Recognition of a bacterial ferritin by a nanobody

The target was ferritin from Gammaproteobacteria.

Target sequence: MIQKEMIAHLNKQLNLELFSSNLYLQMSVWCNNNKLLEGCKFFKQQSNEEMNHMYRLFDYLNDSDSTPRIGAIDAPPEHFPSFKDIIQFSYDHEKMISKRIHKISHYATEIQDYRTFHFLKWYVSEQYEEERMFKSILDRIELINSDMHGLYFIDQSLKEIRKV

Starting nanobody, numbered sequentially along the chain: QVQLQESGGGLVQAGGSLRLSCAASGNTDGIIAMGWYRQAPGKEREFVAGIIISLPEYADSVKGRFTISRDNAKNTVYLQMNSLKPEDTAVYYCAAKDFRGSVRYWGQGTQVTVSS

Backbone model:
Amino acid sequence: MIQKEMIAHLNKQLNLELFSSNLYLQMSVWCNNNKLLEGCKFFKQQSNEEMNHMYRLFDYLNDSDSTPRIGAIDAPPEHFPSFKDIIQFSYDHEKMISKRIHKISHYATEIQDYRTFHFLKWYVSEQYEEERMFKSILDRIELINSDMHGLYFIDQSLKEIRKV
Amino acid sequence: QVQLQESGGGLVQAGGSLRLSCAASGNTDGIIAMGWYRQAPGKEREFVAGIIISLPEYADSVKGRFTISRDNAKNTVYLQMNSLKPEDTAVYYCAAKDFRGSVRYWGQGTQVTVSS
């Protein structure tokens, strides 16, 4: 039996994962409009992965005799100055998600909800990999000149990163 | 459930600078955007600057003069206002929203007065 306050935290997180899915889908559109073909595929796949993060919360709530609640979701930003800014934004977004996951995990221990604490371990590990992935892309961008050849090189390298 | 407290307003001569601060307290997790609106006497409240996660946006009237920044560790947003003009005189309101769309939270406002 999940406590009422924990149910509220998990539902807020569920809807934040939906926002993340929309955010990455919008970034896929940006990449396509800027002729970054592998970026388009990368962010479309990332959007799908965030949807799966949402379904994991959805299933947990249902399996715990709790009610998942789908709420209104803001439109994500459409305009970014550059591909570097998209990656920086994604990295910062994932760091914010990680902070929330850690906060909810801590709250779970505070109220002795160890089932929810155990459930959230998957998100803790997943967020580490998400942060690491975007940080690695950002580091590559910082090492390469941001001319047309460098941008193409970064775009092509995204094929390999998705395999991790 | 979120409270926003502005500070840093005051009187300044034209051409001068001020830095506004807005500290968020309460249940601040899930706030995705913070920013500033202003309202001059007899006018509608207008957007000045905002930051969505790490992406700043500015009204055309303040681009190049104002800079918004955010300290996530302190849940605080700053507005550095340079080259102030008498037209910038207004009550400046801090605003915050989460991913659900509309501005959810407003501060009480801080007066900025730019004298000629």
């Amino acid at each position: 039996m999940i406590q009422k306050e924990m149910i509220a935290h998990l539902n807020k997180q569920l809807n934040l994962e939906l926002f993340s899915s929309n955010l990455y889908l919008q970034m896929s559109v940006w990449c396509n409009n800027n002729k970054l073909l592998e970026g388009c595929k990368f962010f479309k796949q990332q959007s799908n992965e965030e949807m799966n993060h949402m379904y994991r919360l959805f299933d947990y709530l249902n399996d715990s005799d709790s009610t998942p609640r789908i709420g209104a979701i803001d439109a994500p930003p459409e305009h970014f100055p550059s591909f570097k800014d998209i990656i920086q934004f994604s990295y910062d977004h994932e760091k914010m998600i990680s902070k929330r996951i850690h906060k909810i995990s801590h709250y779970a221990t505070e109220i002795q909800d160890y089932r929810t604490f155990h459930f959230l371990k998957w998100y803790v590990s997943e967020q580490y990999e998400e942060e690491r992935m975007f940080k690695s892309i950002l580091d590559r961008i910082e090492l390469i000149n941001s001319d047309m050849h460098g941008l193409y090189f970064i775009d092509q390298s995204l094929k390999e990163i998705r395999k991790v | 459930q979120v409270q926003l407290q502005e500070s840093g307003g005051g009187l300044v001569q034209a051409g001068g600078s001020l830095r506004l601060s807005c500290a968020a307290s309460g249940n601040t997790d899930g706030i995705i955007a913070m920013g500033w609106y202003r309202q001059a006497p007899g006018k509608e409240r207008e957007f000045v600057a905002g930051i969505i996660i790490s992406l700043p946006e500015y009204a055309d009237s303040v681009k190049g003069r104002f800079t918004i920044s955010r300290d996530n560790a302190k849940n605080t947003v700053y507005l550095q206002m340079n080259s102030l003009k008498p037209e910038d005189t207004a009550v400046y309101y801090c605003a915050a929203k989460d991913f659900r769309g509309s501005v959810r939270y407003w501060g009480q406002g801080t007066q900025v007065t730019v004298s000629s």

All structures and effects on binding were computed, and none was tested by experiment.

Against the starting design, the mutant with threonine in place of Gly30 and histidine in place of Ile52 won on predicted affinity and became the reference. The starting design had no reliable placement on ferritin. Now Thr30, in CDR1, rested against target Lys12 and Arg100, and His52, in CDR2, against target Pro77 and Phe89. Either foothold might have explained the gain.

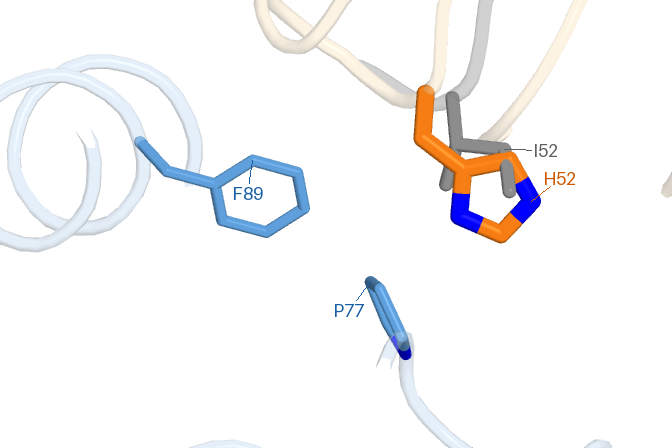
Histidine in place of Ile52 near target Pro77 and Phe89, with the old side chain gray, the new one orange and target residues blue. Dashes in these pictures mark polar contacts in a single prediction; the discussion ignores those that don't recur across predictions.

The binder next received glutamate in place of Gly101, in CDR3, and stronger predicted binding followed. Glycine had only grazed target Asp74, whereas glutamate lay against target Ala72 and made a backbone-to-backbone hydrogen bond with it, plausibly steadying the loop. Target Lys12 also gained a hydrogen bond from binder Thr30 and contact with binder Arg100. The mutation was kept.

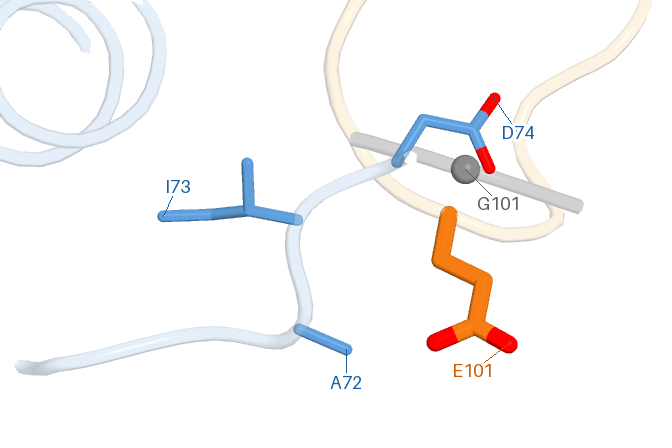
Glutamate in place of Gly101 beside target Ala72, Ile73 and Asp74.

With tryptophan in place of Phe99, also in CDR3, predicted binding went down sharply. Phenylalanine had nestled among target Lys12, Asn15, Leu16 and Phe19, its backbone hydrogen-bonded to that of target Asp74. The mutant could not be placed reliably, suggesting that the loop, as it then stood, accommodated the larger ring poorly. The reference stayed.

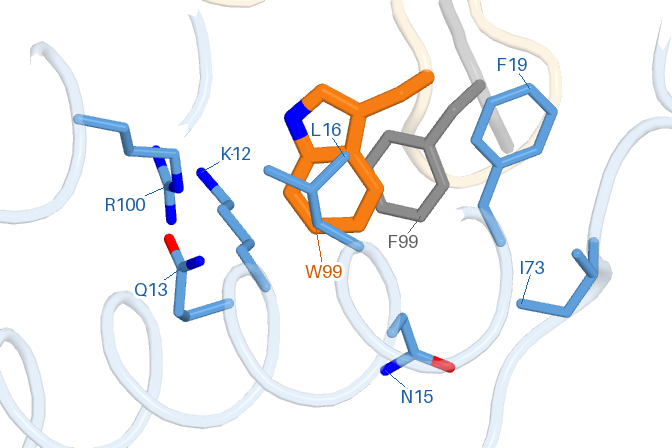
Tryptophan in place of Phe99 near target Lys12, Asn15, Leu16 and Phe19.

Modelled binding with serine in place of Phe99 and alanine in place of Glu101 worsened greatly, and both were discarded. No convincing complex emerged. A small polar serine could hardly cover target Leu16 and Phe19 as the ring had, although disturbing the contact with target Ala72 might also have mattered.

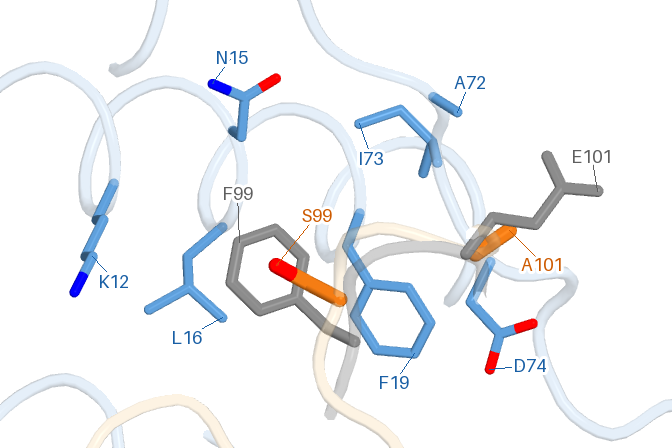
Serine in place of Phe99 and alanine in place of Glu101, with target Leu16, Phe19, Ala72 and Asp74.

Against the reference, the mutant with methionine in place of Ile32, in CDR1, won on computed affinity. Isoleucine had touched target Phe19. The longer, flexible methionine kept that contact and reached target Met96 too. This wider nonpolar coverage apparently outweighed a lost contact between binder Ile53 and target His93, and Met32 was carried forward.

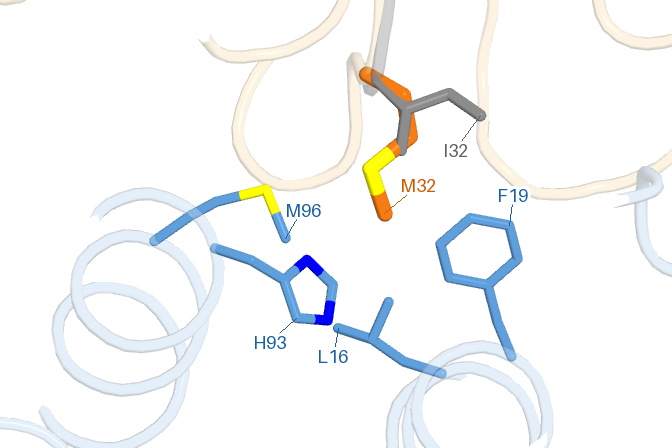
Methionine in place of Ile32 among target Leu16, Phe19, His93 and Met96.

The binder was then given phenylalanine in place of Leu55, in CDR2, and isoleucine in place of Phe99. Severe impairment of binding was predicted, and neither was retained. Leu55 had fitted against target Phe80, Pro81 and Phe89, while Phe99 by now also reached target Ile73. The mutant had no dependable binding geometry, which suggested that hydrophobicity could not substitute for shape at one or both sites.

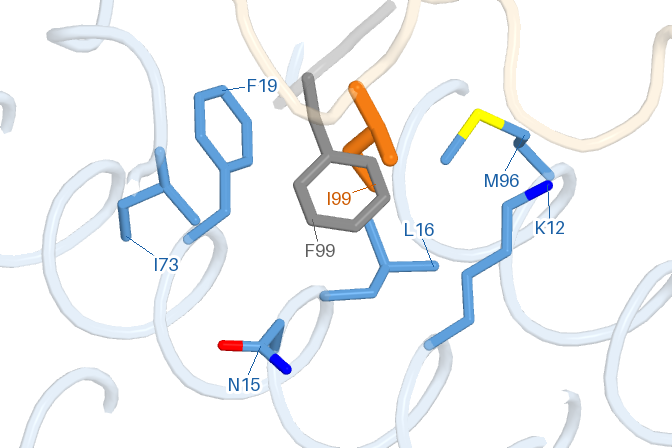
Isoleucine in place of Phe99, overlaid on the reference pose, near target Leu16, Phe19 and Ile73.

With histidine in place of Glu101, predicted binding stayed about level. Histidine preserved the backbone bond to target Ala72 and the packing against Ala72 and Ile73, so the negative charge seemed dispensable. New hydrogen bonds from His101 to target Asp74 and from binder Ser54 to target Asp92 brought no evident benefit. The reference kept glutamate.

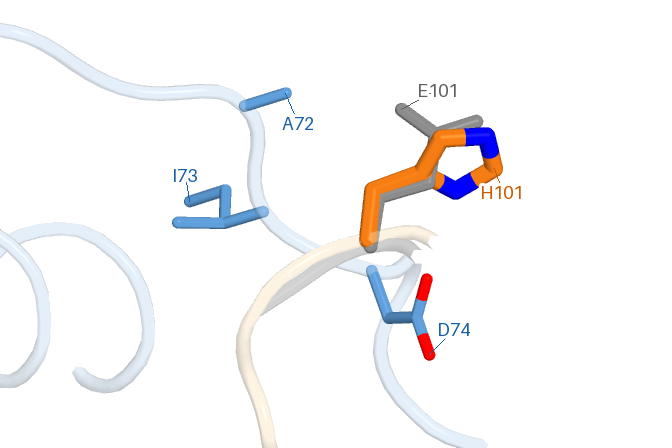
Histidine in place of Glu101 beside target Ala72, Ile73 and Asp74.

Computed binding with threonine in place of Met32, glycine in place of Glu101 and valine in place of Ser102 worsened. The shorter Thr32 touched target Met96 but no longer Phe19, Gly101 gave up the bond to target Ala72, and Val102 lost serine's glancing contact with target Asp74. Binder Asp29 also lost a salt bridge to target Lys12, though binder Ser54 gained a hydrogen bond to target Asp92. No single mutation could be blamed, and all were dropped.

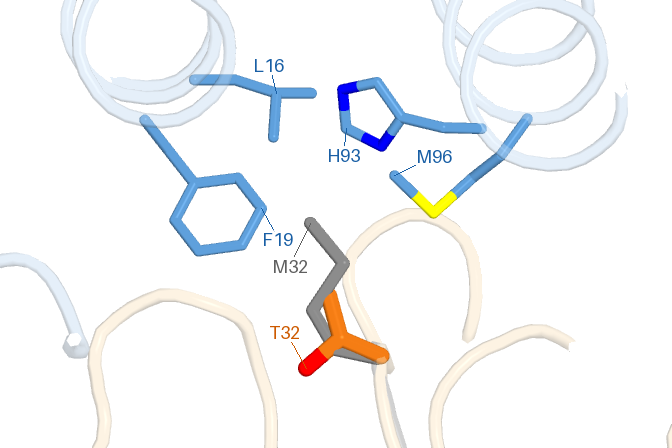
Threonine in place of Met32 among target Leu16, Phe19, His93 and Met96.

The mutant with valine in place of Ala33, threonine in place of Arg100 and glycine in place of Glu101 beat the reference on predicted affinity and replaced it. Binder Arg100 had held its positive charge close to that of target Lys12, whereas the neutral threonine merely brushed target Ala72, Ile73 and Asp74. Relief of repulsion may have outweighed losing the bond to target Ala72 and the salt bridge from binder Asp29 to target Lys12. Position 33, in CDR1, made no persistent contact before or after, but an indirect contribution remained possible.

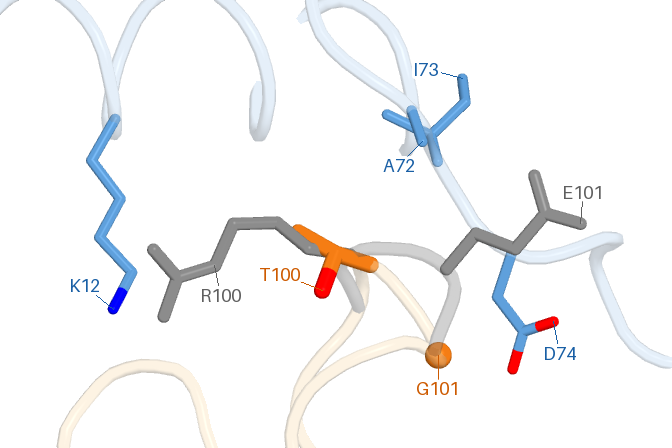
Threonine in place of Arg100 and glycine in place of Glu101, with target Lys12, Ala72, Ile73 and Asp74.

This new reference received tryptophan in place of Phe99 and glutamate in place of Arg104, with essentially no net effect on predicted binding. Tryptophan kept most of phenylalanine's contacts, traded target Ile73 for target Arg100, and hydrogen-bonded to the backbone of target Lys12. Binder Thr30 lost touch with target Arg100, binder Asp29 met target Lys103, and position 104 in CDR3 stayed off the interface. The tolerance of tryptophan, so costly earlier, apparently depended on the surrounding binder sequence. Neither mutation was adopted.

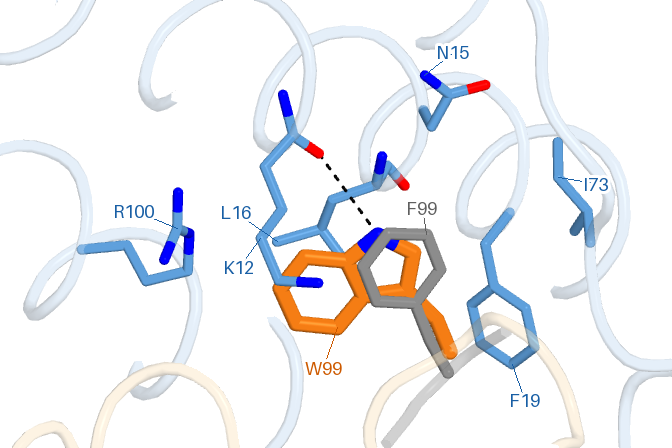
Tryptophan in place of Phe99 near target Lys12, Leu16, Phe19 and Arg100.

With asparagine in place of Phe99, expected binding fell steeply. The small amide retained only the contact with target Leu16, and its backbone no longer bonded to target Asp74. A new backbone hydrogen bond from binder Gly101 to Asp74 and contact between binder Asp29 and target Lys103 did not compensate. This single mutation pointed to the aromatic ring as an anchor, and Phe99 stayed.

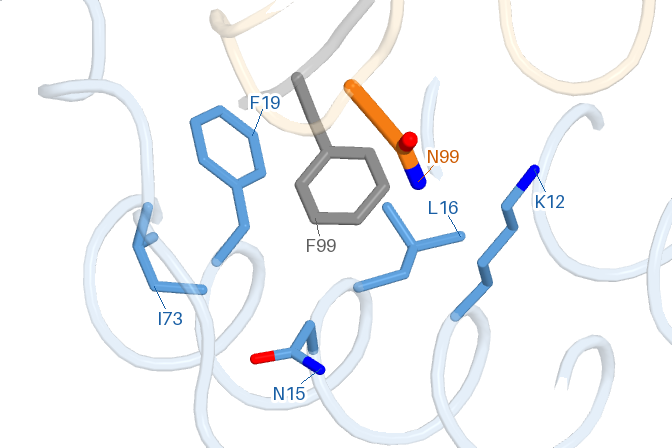
Asparagine in place of Phe99 near target Lys12, Asn15, Leu16, Phe19 and Ile73.

Predicted binding with isoleucine in place of Leu55 and leucine in place of Gly101 worsened greatly, leaving the reference unchanged. Isoleucine branches nearer the backbone and might have fitted poorly against target Phe80, Pro81 and Phe89, or leucine might have crowded CDR3 near target Asp74. Without a trustworthy model of the complex, the cause remained open.

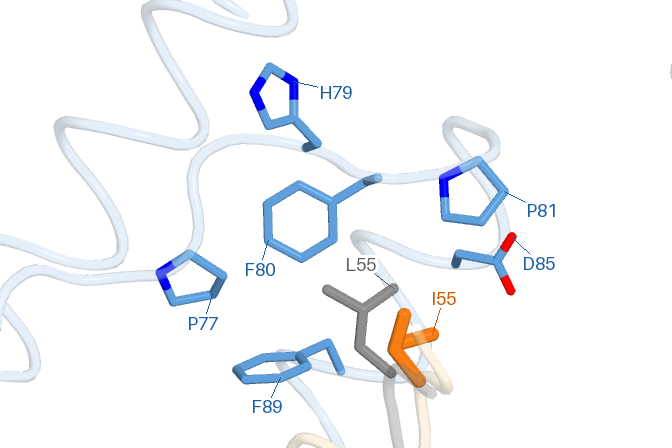
Isoleucine in place of Leu55 near target Phe80, Pro81 and Phe89.

Against the reference, the mutant with lysine in place of Glu57, in CDR2, roughly tied on modelled affinity. Neither side chain engaged ferritin consistently, which probably explained why reversing the charge mattered so little. Glu57 was retained.

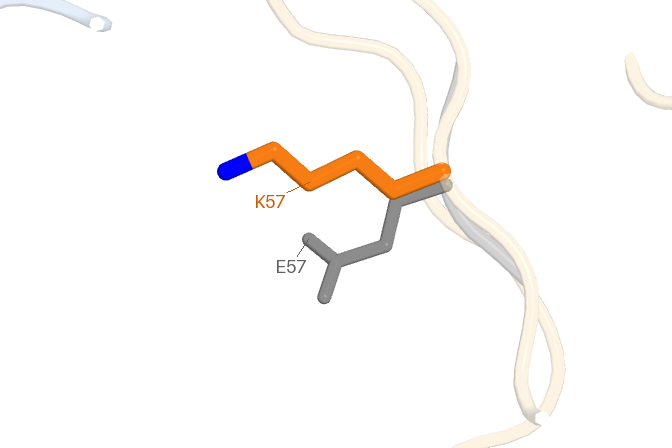
Lysine in place of Glu57, with no target residue near enough to be drawn.

The binder was changed by threonine in place of Asp29, aspartate in place of Ile53 and proline in place of Phe99. A large loss of predicted binding followed, with no credible bound arrangement, and the mutant was set aside. Each mutation was suspect. Threonine could not keep Asp29's salt bridge to target Arg100, aspartate put a negative charge where Ile53 had met target Phe89 and Asp92, and proline lacked both the aromatic ring and a backbone NH for hydrogen bonding.

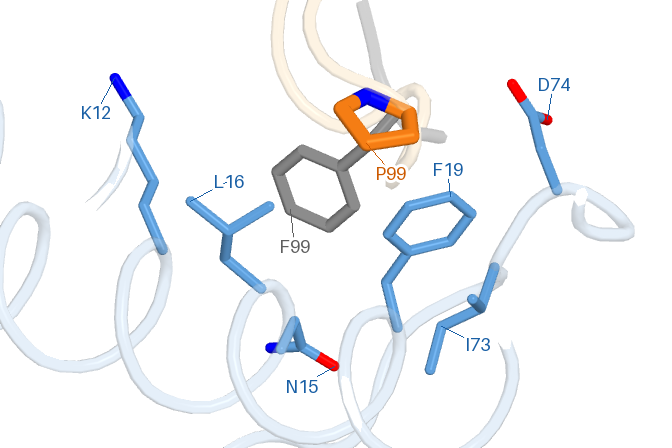
Proline in place of Phe99 near target Leu16, Phe19, Ile73 and Asp74.

With glutamine in place of Asn27, in CDR1, and tryptophan in place of Phe99, computed binding scarcely moved. Asn27 had made no lasting contact, and glutamine only skimmed target Lys103. Tryptophan again bonded to the backbone of target Lys12 and exchanged target Ile73 for target Arg100, which lost its contact with binder Thr30. Added contacts from binder Asp29, His52 and Asp98 to target Lys103, Phe19 and Lys12, respectively, gave no net advantage. Tryptophan was thus tolerated without Glu104, but the reference stood.

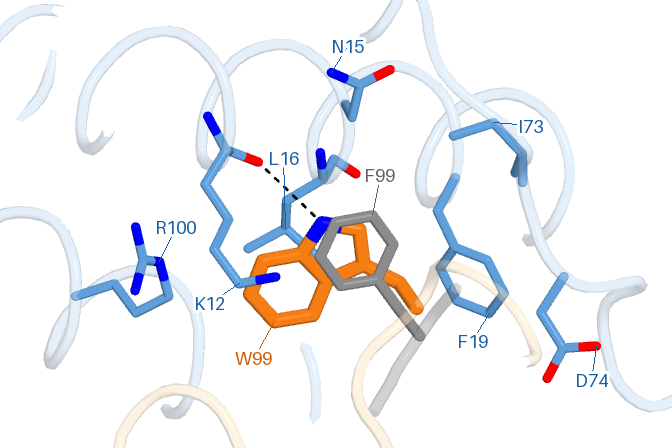
Tryptophan in place of Phe99 near target Lys12, Phe19, Asp74 and Arg100.

The best design carried Thr30, Met32, Val33, His52 and Thr100, with position 101 back at glycine. It was predicted to bind far better than the starting nanobody, and its interface was modelled with moderate confidence.

Final sequence: QVQLQESGGGLVQAGGSLRLSCAASGNTDTIMVMGWYRQAPGKEREFVAGIHISLPEYADSVKGRFTISRDNAKNTVYLQMNSLKPEDTAVYYCAAKDFTGSVRYWGQGTQVTVSS

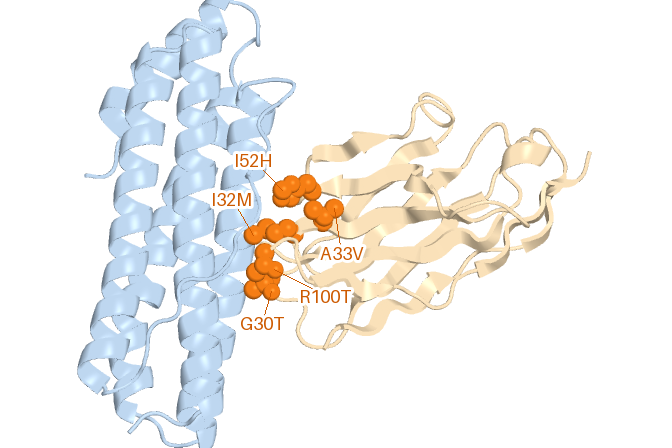
The whole final complex, with ferritin pale blue, the nanobody pale orange and side chains that differ from the start as orange spheres.

The predictions favored an aromatic anchor at binder position 99, lying against target Lys12, Asn15, Leu16 and Phe19 and paired through its backbone with target Asp74. Phenylalanine served throughout, while tryptophan matched it only in the later background. They also favored a long nonpolar methionine at 32, spanning target Phe19 and Met96, and the pair Thr30 and His52. Nonpolar Ile53 and Leu55 covered the patch around target Phe89, and binder Asp29 and Lys97 formed salt bridges with target Arg100 and Asp74, respectively, although none of these was tested alone.

The predictions argued against small or nonaromatic residues at binder position 99 and, less certainly, against replacing Leu55 or holding a positive charge at 100 beside target Lys12. Position 101 accepted several residues depending on context, and neither extra hydrogen bonds nor charge reversals away from the interface reliably improved predicted binding.